# Fitting a nanobody to the HIT domain of FHIT

How can one binder cover greasy side chains while satisfying the histidines, charges and exposed backbone beside them? This site poses that problem, because burying nonpolar surface generally pays, while burying an unpaired polar group costs. The target is the HIT domain of FHIT, a bifunctional bis(5'-adenosyl)-triphosphatase/adenylylsulfatase from Arabidopsis thaliana.

Target: SYAFGPYKIDPREVFYATPLSYAMVNLRPLLPAHVLVCPRRLVPRFTDLTADETSDLWLTAQKVGSKLETFHNASSLTLAIQDGPQAGQTVPHVHIHILPRKGGDFEK

Starting nanobody: QLQLVESGGGLVQAGGSLRLSCTASGSFDVMGWFRQGPGKEREFVAYIYILLGAIYYADSVKGRFTISRDNAKNTLYLQMNSLKSEDTAVYYCAAGGLDSKTPEVWGKGTRVTVSS

Computed backbone of the complex, before any changes:
Amino acid sequence: SYAFGPYKIDPREVFYATPLSYAMVNLRPLLPAHVLVCPRRLVPRFTDLTADETSDLWLTAQKVGSKLETFHNASSLTLAIQDGPQAGQTVPHVHIHILPRKGGDFEK
Amino acid sequence: QLQLVESGGGLVQAGGSLRLSCTASGSFDVMGWFRQGPGKEREFVAYIYILLGAIYYADSVKGRFTISRDNAKNTLYLQMNSLKSEDTAVYYCAAGGLDSKTPEVWGKGTRVTVSS
Repeated sequence: SYAFGPYKIDPREVFYATPLSYAMVNLRPLLPAHVLVCPRRLVPRFTDLTADETSDLWLTAQKVGSKLETFHNASSLTLAIQDGPQAGQTVPHVHIHILPRKGGDFEK
Repeated sequence: QLQLVESGGGLVQAGGSLRLSCTASGSFDVMGWFRQGPGKEREFVAYIYILLGAIYYADSVKGRFTISRDNAKNTLYLQMNSLKSEDTAVYYCAAGGLDSKTPEVWGKGTRVTVSS
């Protein structure tokens, strides 16, 4: 019962949810660190979120990010939204990307 | 249309090194390497998040393998050092968007055989 744009999400991939938001793993078969946090409502663009949805989304990202950082023995987080096709958004549903970061993981 | 072409696989003795290459015909937000050993499921090896600037490795290859990129050539590399027999597999280049559930584009793979 979780939508991600036109796709239905296998509930086994959702590991946390609130009344307004949910968090899921992104890549398979195994890229364990990349998580997405999405509003439950199908909302294509960030500016179309309600105030309650925006608050819940970021508080969910904050809580999920903290746990992800600890689980992966990381020391930092990258949180990002690609908002709109020209920013690289390919699924028309708001989602926050969360990546735990460690020293030495920068490209080059 | 969009393609990934791997090269650099071969036969090598344990303890040796190989460098795999993957040339892309387009732009992607994420590129990486997966491998599939005999009778095993395909598994993650290394990934690079291009715009976000992050690199991740599977625990089994950390310290031995290095992923890198030549942006001008649109080419991804996997430097494999201290190879073990367990590294024997077909190595696949894979790529996609940042919001993809799974890689969207796969190469045909390049075979690496590590002999003892």

All structures and outcomes here are computed, so each verdict on binding is a prediction from a modeled interface, not a measurement. Numbering is sequential along each chain and follows no antibody scheme. Mutations are always in the binder, and each variant is compared with the parent sequence, the best design so far.

## G97->H and K101->F

What happens when two rings enter CDR3, the third binding loop?

Result: A predicted gain, and both mutations carry forward. Binder H97 rests against target T90, where glycine has no stable partner. Position 101 trades a salt bridge to target E13 and hydrogen bonds to V25 and R28 for packing against M24 and L36 and a backbone hydrogen bond to N26. Added burial may outweigh the polar losses, though neither mutation is tested alone.

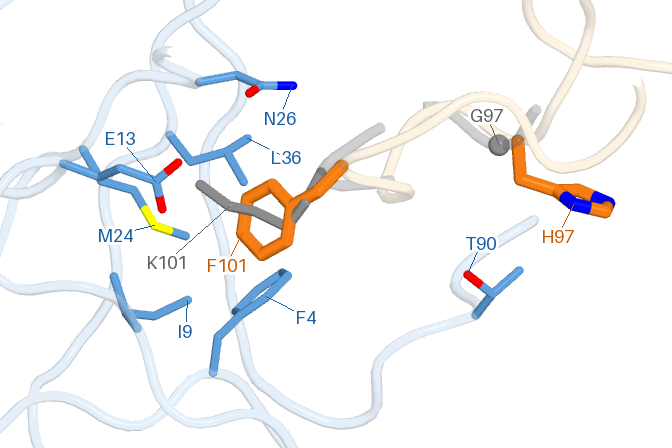
K101->F and G97->H near target E13, M24, L36 and T90, with old side chains gray, new ones orange and target residues blue. Dashes in these pictures mark polar contacts in a single prediction; the text goes by what most predictions agree on, which may be fewer bonds.

## D29->E and T102->E

Do glutamates suit CDR1 and CDR3?

Result: Predicted binding is essentially unchanged, so the parent sequence stays. Marginal contacts become a hydrogen bond from binder E29 to target Q82 and packing of binder E102 against target R28. Contacts lost elsewhere may offset these.

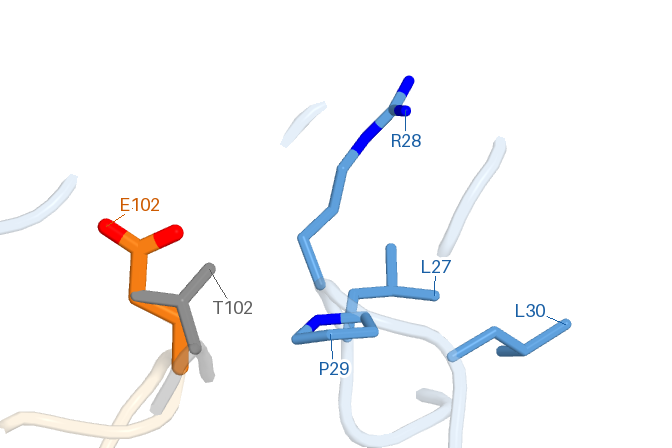
T102->E beside target R28 and P29.

## D29->E and L52->F

What if E29 comes with an aromatic ring in CDR2?

Result: The pair is computed to be favorable and joins the parent sequence. Binder E29 again bonds to target Q82. Position 52 loses its backbone bond to target R101, but its packing spreads from L99 to T78 and A80. A broad ring plausibly covers these strands better, although the glutamate may contribute.

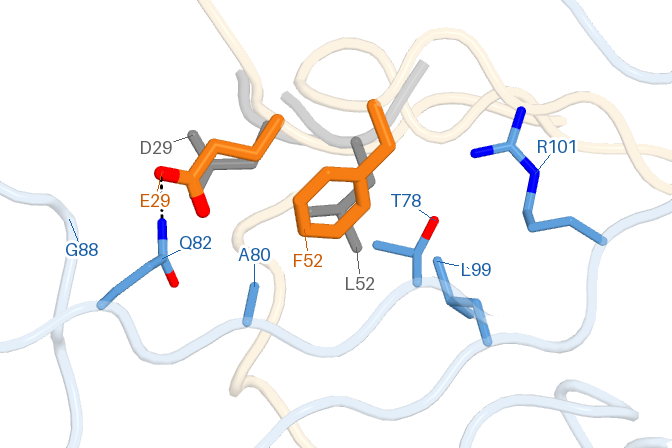
L52->F and D29->E with target T78, A80, Q82 and L99.

## E29->T and D99->S

Can small hydroxyl groups replace two acids?

Result: A large predicted loss, with no reliable placement of the binder. In the parent sequence, E29 bonds to target Q82, and D99 to target T90, V91 and H95. Serine probably cannot reproduce that carboxylate network, but either mutation could be costly.

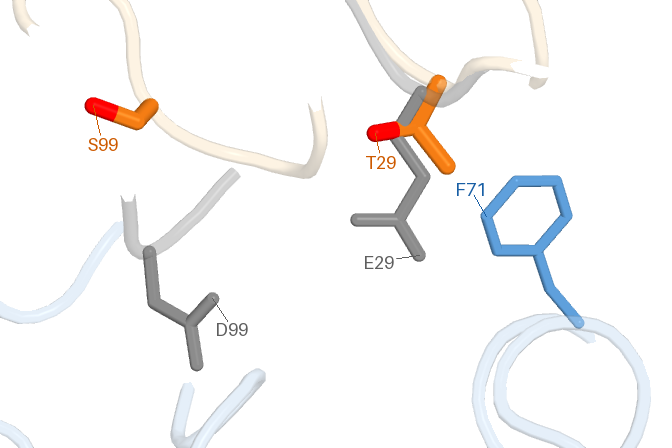
D99->S and E29->T with target F71, the parent overlaid on the variant's pose.

## F28->T and T102->E

What follows from making CDR1 more polar and CDR3 more acidic?

Result: The variant is computed to be neutral and is set aside. Neither residue at binder position 28 holds a lasting target contact, and both at 102 lie against target R28, so little changes.

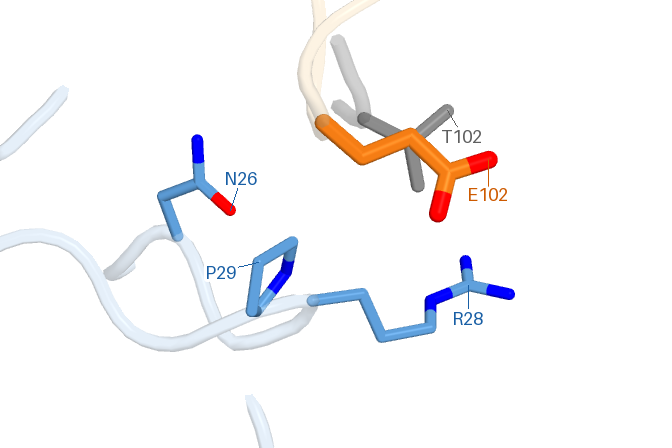
T102->E near target N26, R28 and P29.

## A54->R and L98->S

How does the site take a new charge and a shortened side chain?

Result: These mutations are predicted to diminish binding sharply, leaving the pose uncertain. Binder A54 originally sits against target R101, where arginine could bring crowding and repulsion. Serine may also forfeit the packing of binder L98 against target H34, Q82 and H97.

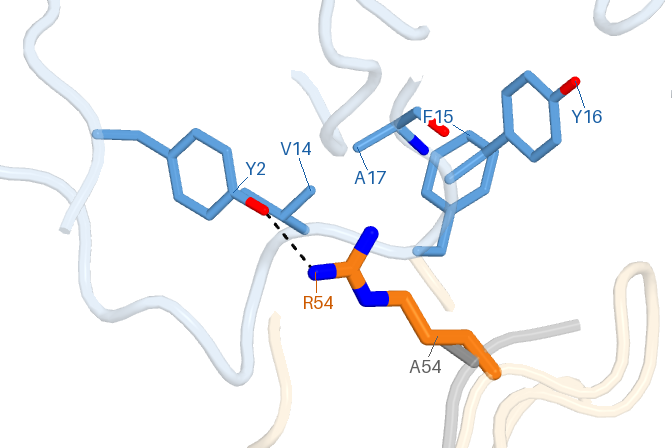
A54->R with target Y2 and V14 to A17, the parent overlaid on the variant's pose.

## L51->I and T102->E

What if E102 is paired with a leucine isomer in CDR2?

Result: This combination is predicted to boost binding and becomes the parent sequence. Binder position 51 still only grazes target Q82, and 102 eases away from target R28. Binder D99 gains target Q89, while binder F101 exchanges target M24 and N26 for R28. These shifts do not clearly explain the gain.

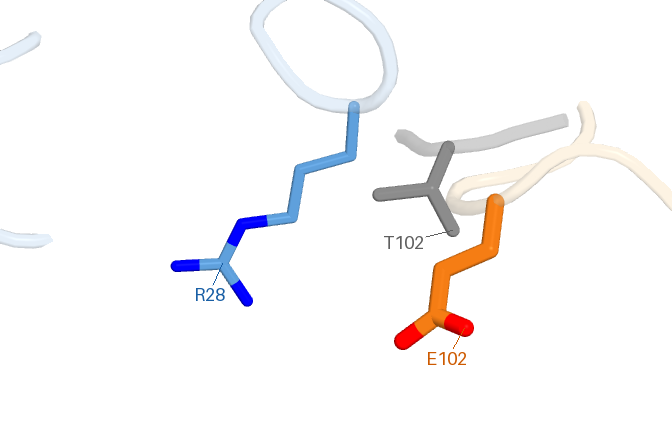
T102->E beside target R28.

## Y56->V and D99->L

Can aliphatic side chains stand in for tyrosine and aspartate?

Result: The change is computed to be strongly unfavorable, and no trustworthy pose emerges. Valine cannot make the side-chain hydrogen bond from binder Y56 to the target P100 backbone, nor leucine those from binder D99 to target T90 and V91. Losing these bonds is a likely cause.

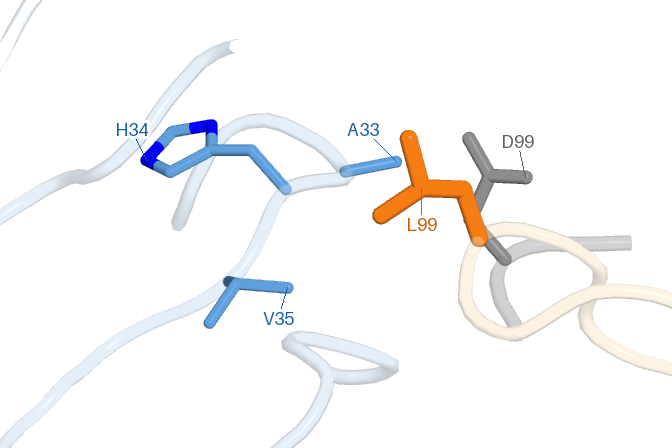
D99->L with target A33, H34 and V35, the parent overlaid on the variant's pose.

## H97->K and P103->F

How does CDR3 fare with a lysine and another phenylalanine?

Result: A predicted loss. The two positions still meet target T90 and P29 respectively, but binder F101 leaves target Y7 and R28 for M24. Removing a rigid proline or a compact histidine may reshape the loop.

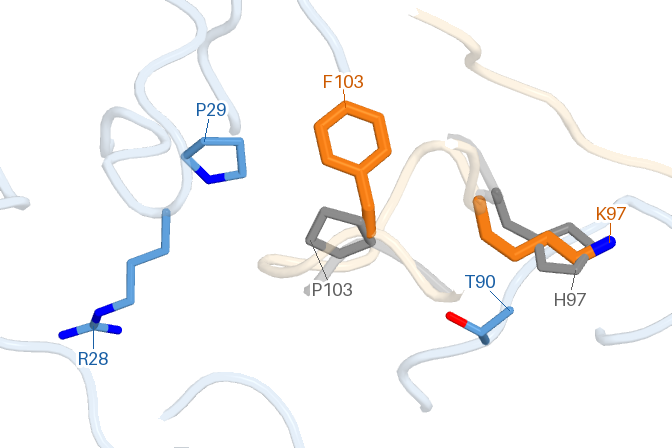
H97->K and P103->F near target R28, P29 and T90.

## F52->D and E102->Y

What if a ring becomes an acid, and an acid a ring?

Result: The predicted loss is large, and the binder cannot be placed with confidence. Binder F52 covers target T78, A80 and L99, which offer aspartate no countercharge. That seems the likelier problem, since binder E102 only brushes target R28, but tyrosine's effect is not separated.

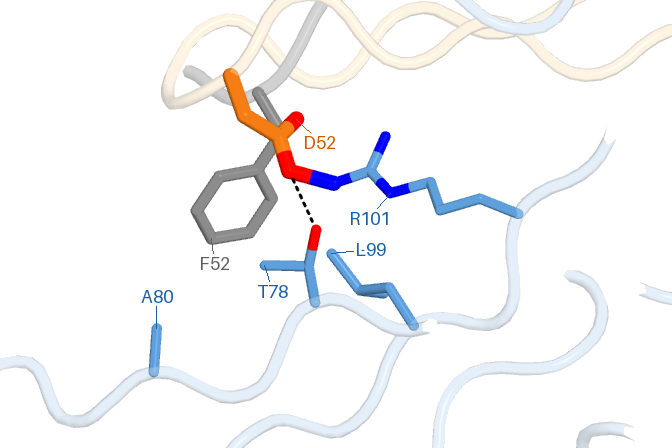
F52->D with target T78, A80, L99 and R101.

## Y49->V and G53->F

Does it matter where CDR2 carries its aromatic bulk?

Result: Computed binding stays about level, and the parent sequence is retained. Binder V49 keeps target L99 but loses tyrosine's hydrogen bond and packing with H34. Binder F53 adds packing against target F106 and a backbone bond to R101, perhaps compensating.

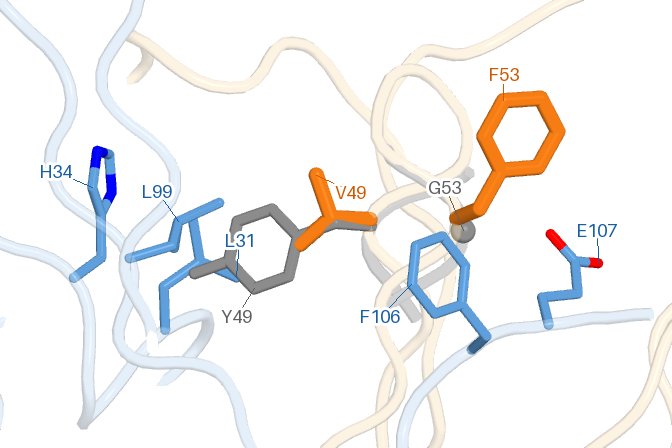
G53->F and Y49->V with target H34, L99, F106 and E107.

## Y49->L and S100->N

How about leucine at 49, with an amide in CDR3?

Result: The pair is predicted to diminish binding greatly. Binder L49 touches target L31 and L99 but misses H34, while binder N100 makes only glancing contacts. Valine also loses H34 without a net penalty, so the difference may lie in absent compensation, the asparagine, or lost packing by binder A54 and Y56.

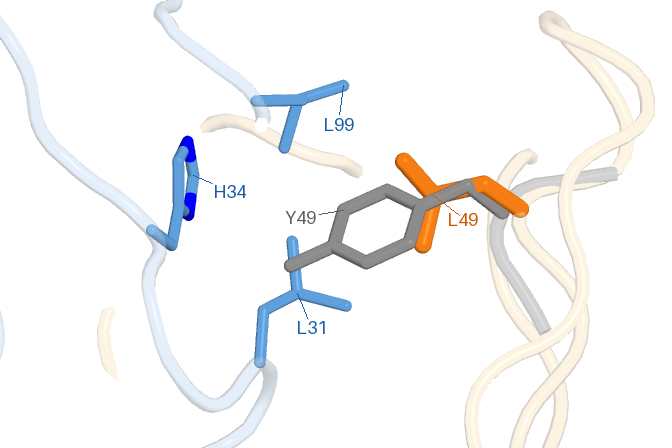
Y49->L near target L31, H34 and L99.

## G53->W and S100->N

And if the same asparagine accompanies tryptophan in CDR2?

Result: This variant is computed to be unfavorable. Binder W53 reaches target F106 and K108 and keeps its backbone bond to E107, yet hydrogen bonds from binder E29 to target Q82 and from binder D99 to the target T90 side chain disappear. Both N100 variants fare worse, which casts suspicion on it without isolating it.

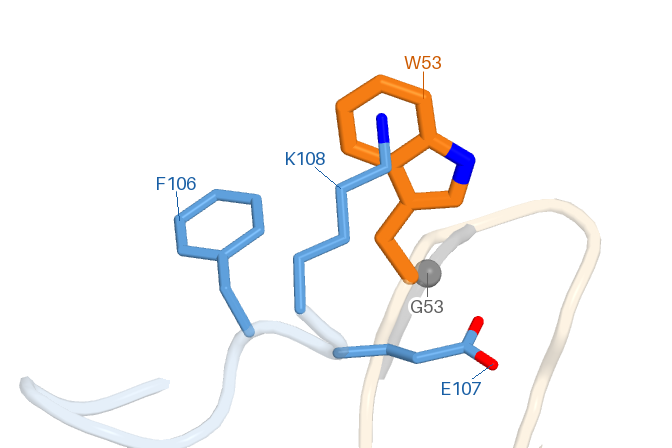
G53->W beside target F106, E107 and K108.

## A54->R and S100->L

What comes of enlarging two small residues?

Result: A steep predicted loss, without a dependable pose. Arginine again replaces the alanine facing target R101, consistent with repulsion or crowding. Leucine may also be too bulky where binder S100 skims target R28 and T90.

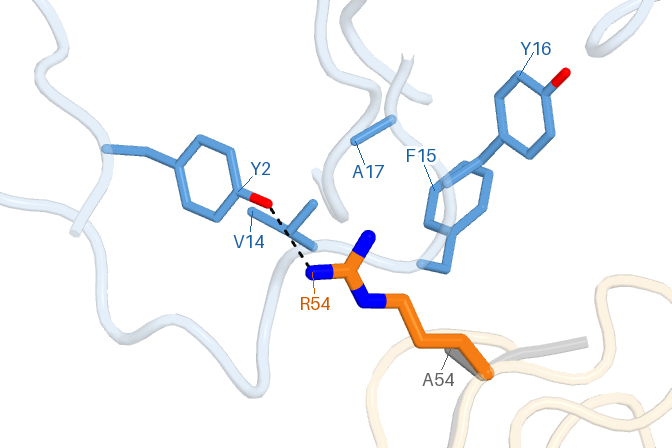
A54->R with target Y2, F15 and Y16, the parent superimposed on the variant's pose.

## E29->D and P103->F

What does restoring the shorter acid do alongside phenylalanine at 103?

Result: Together they are predicted to diminish binding. Binder F103 extends its packing from target P29 to R28 and L31, but binder D29 loses the hydrogen bond to target Q82. As in the other F103 variant, binder D99 leaves target Q89 and binder F101 leaves target R28, suggesting that proline helps position the loop.

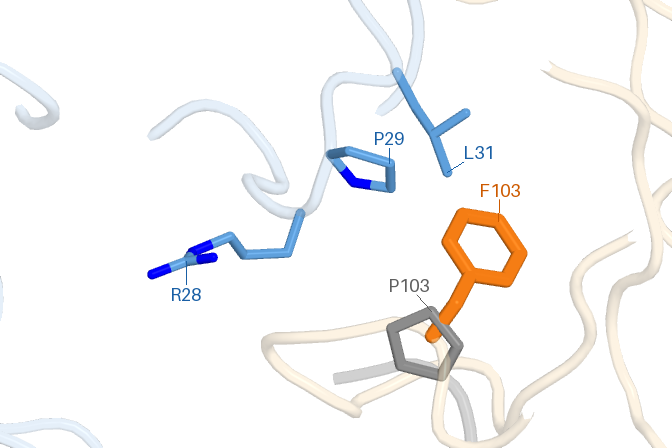
P103->F with target R28, P29 and L31.

## The resulting design

The best design carries D29->E, L51->I, L52->F, G97->H, K101->F and T102->E. It shows a large predicted gain over the start, with moderate confidence in the modeled interface.

Final sequence: QLQLVESGGGLVQAGGSLRLSCTASGSFEVMGWFRQGPGKEREFVAYIYIIFGAIYYADSVKGRFTISRDNAKNTLYLQMNSLKSEDTAVYYCAAGHLDSFEPEVWGKGTRVTVSS

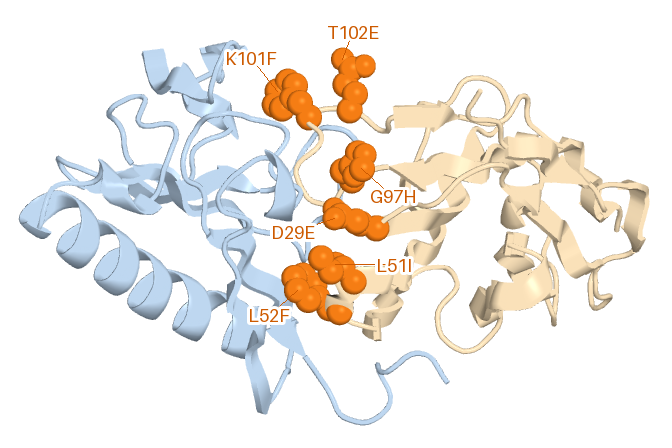
The final complex, with the target pale blue, the binder pale orange and mutated side chains as orange spheres.

## What this target wants

Because mutations come in pairs, preferences at single positions are inferences. The predictions favor nonpolar coverage in three places: binder F52 over target T78, A80 and L99; binder F101 against target F4, Y7 and I9; and binder L98 against target H34, Q82 and H97.

They also favor well-placed polar groups. Binder D99 bonds to the target loop at T90 and V91, with binder H97 packed alongside. Binder E29 reaches target Q82, and binder tyrosines 49 and 56 bond to target H34 and the P100 backbone, although valine at 49 is tolerated together with phenylalanine at 53.

Finally, the predictions favor keeping binder positions 54 and 100 small and 103 a proline. They argue against an acid at 52, an arginine facing target R101, and giving up the carboxylate at 99.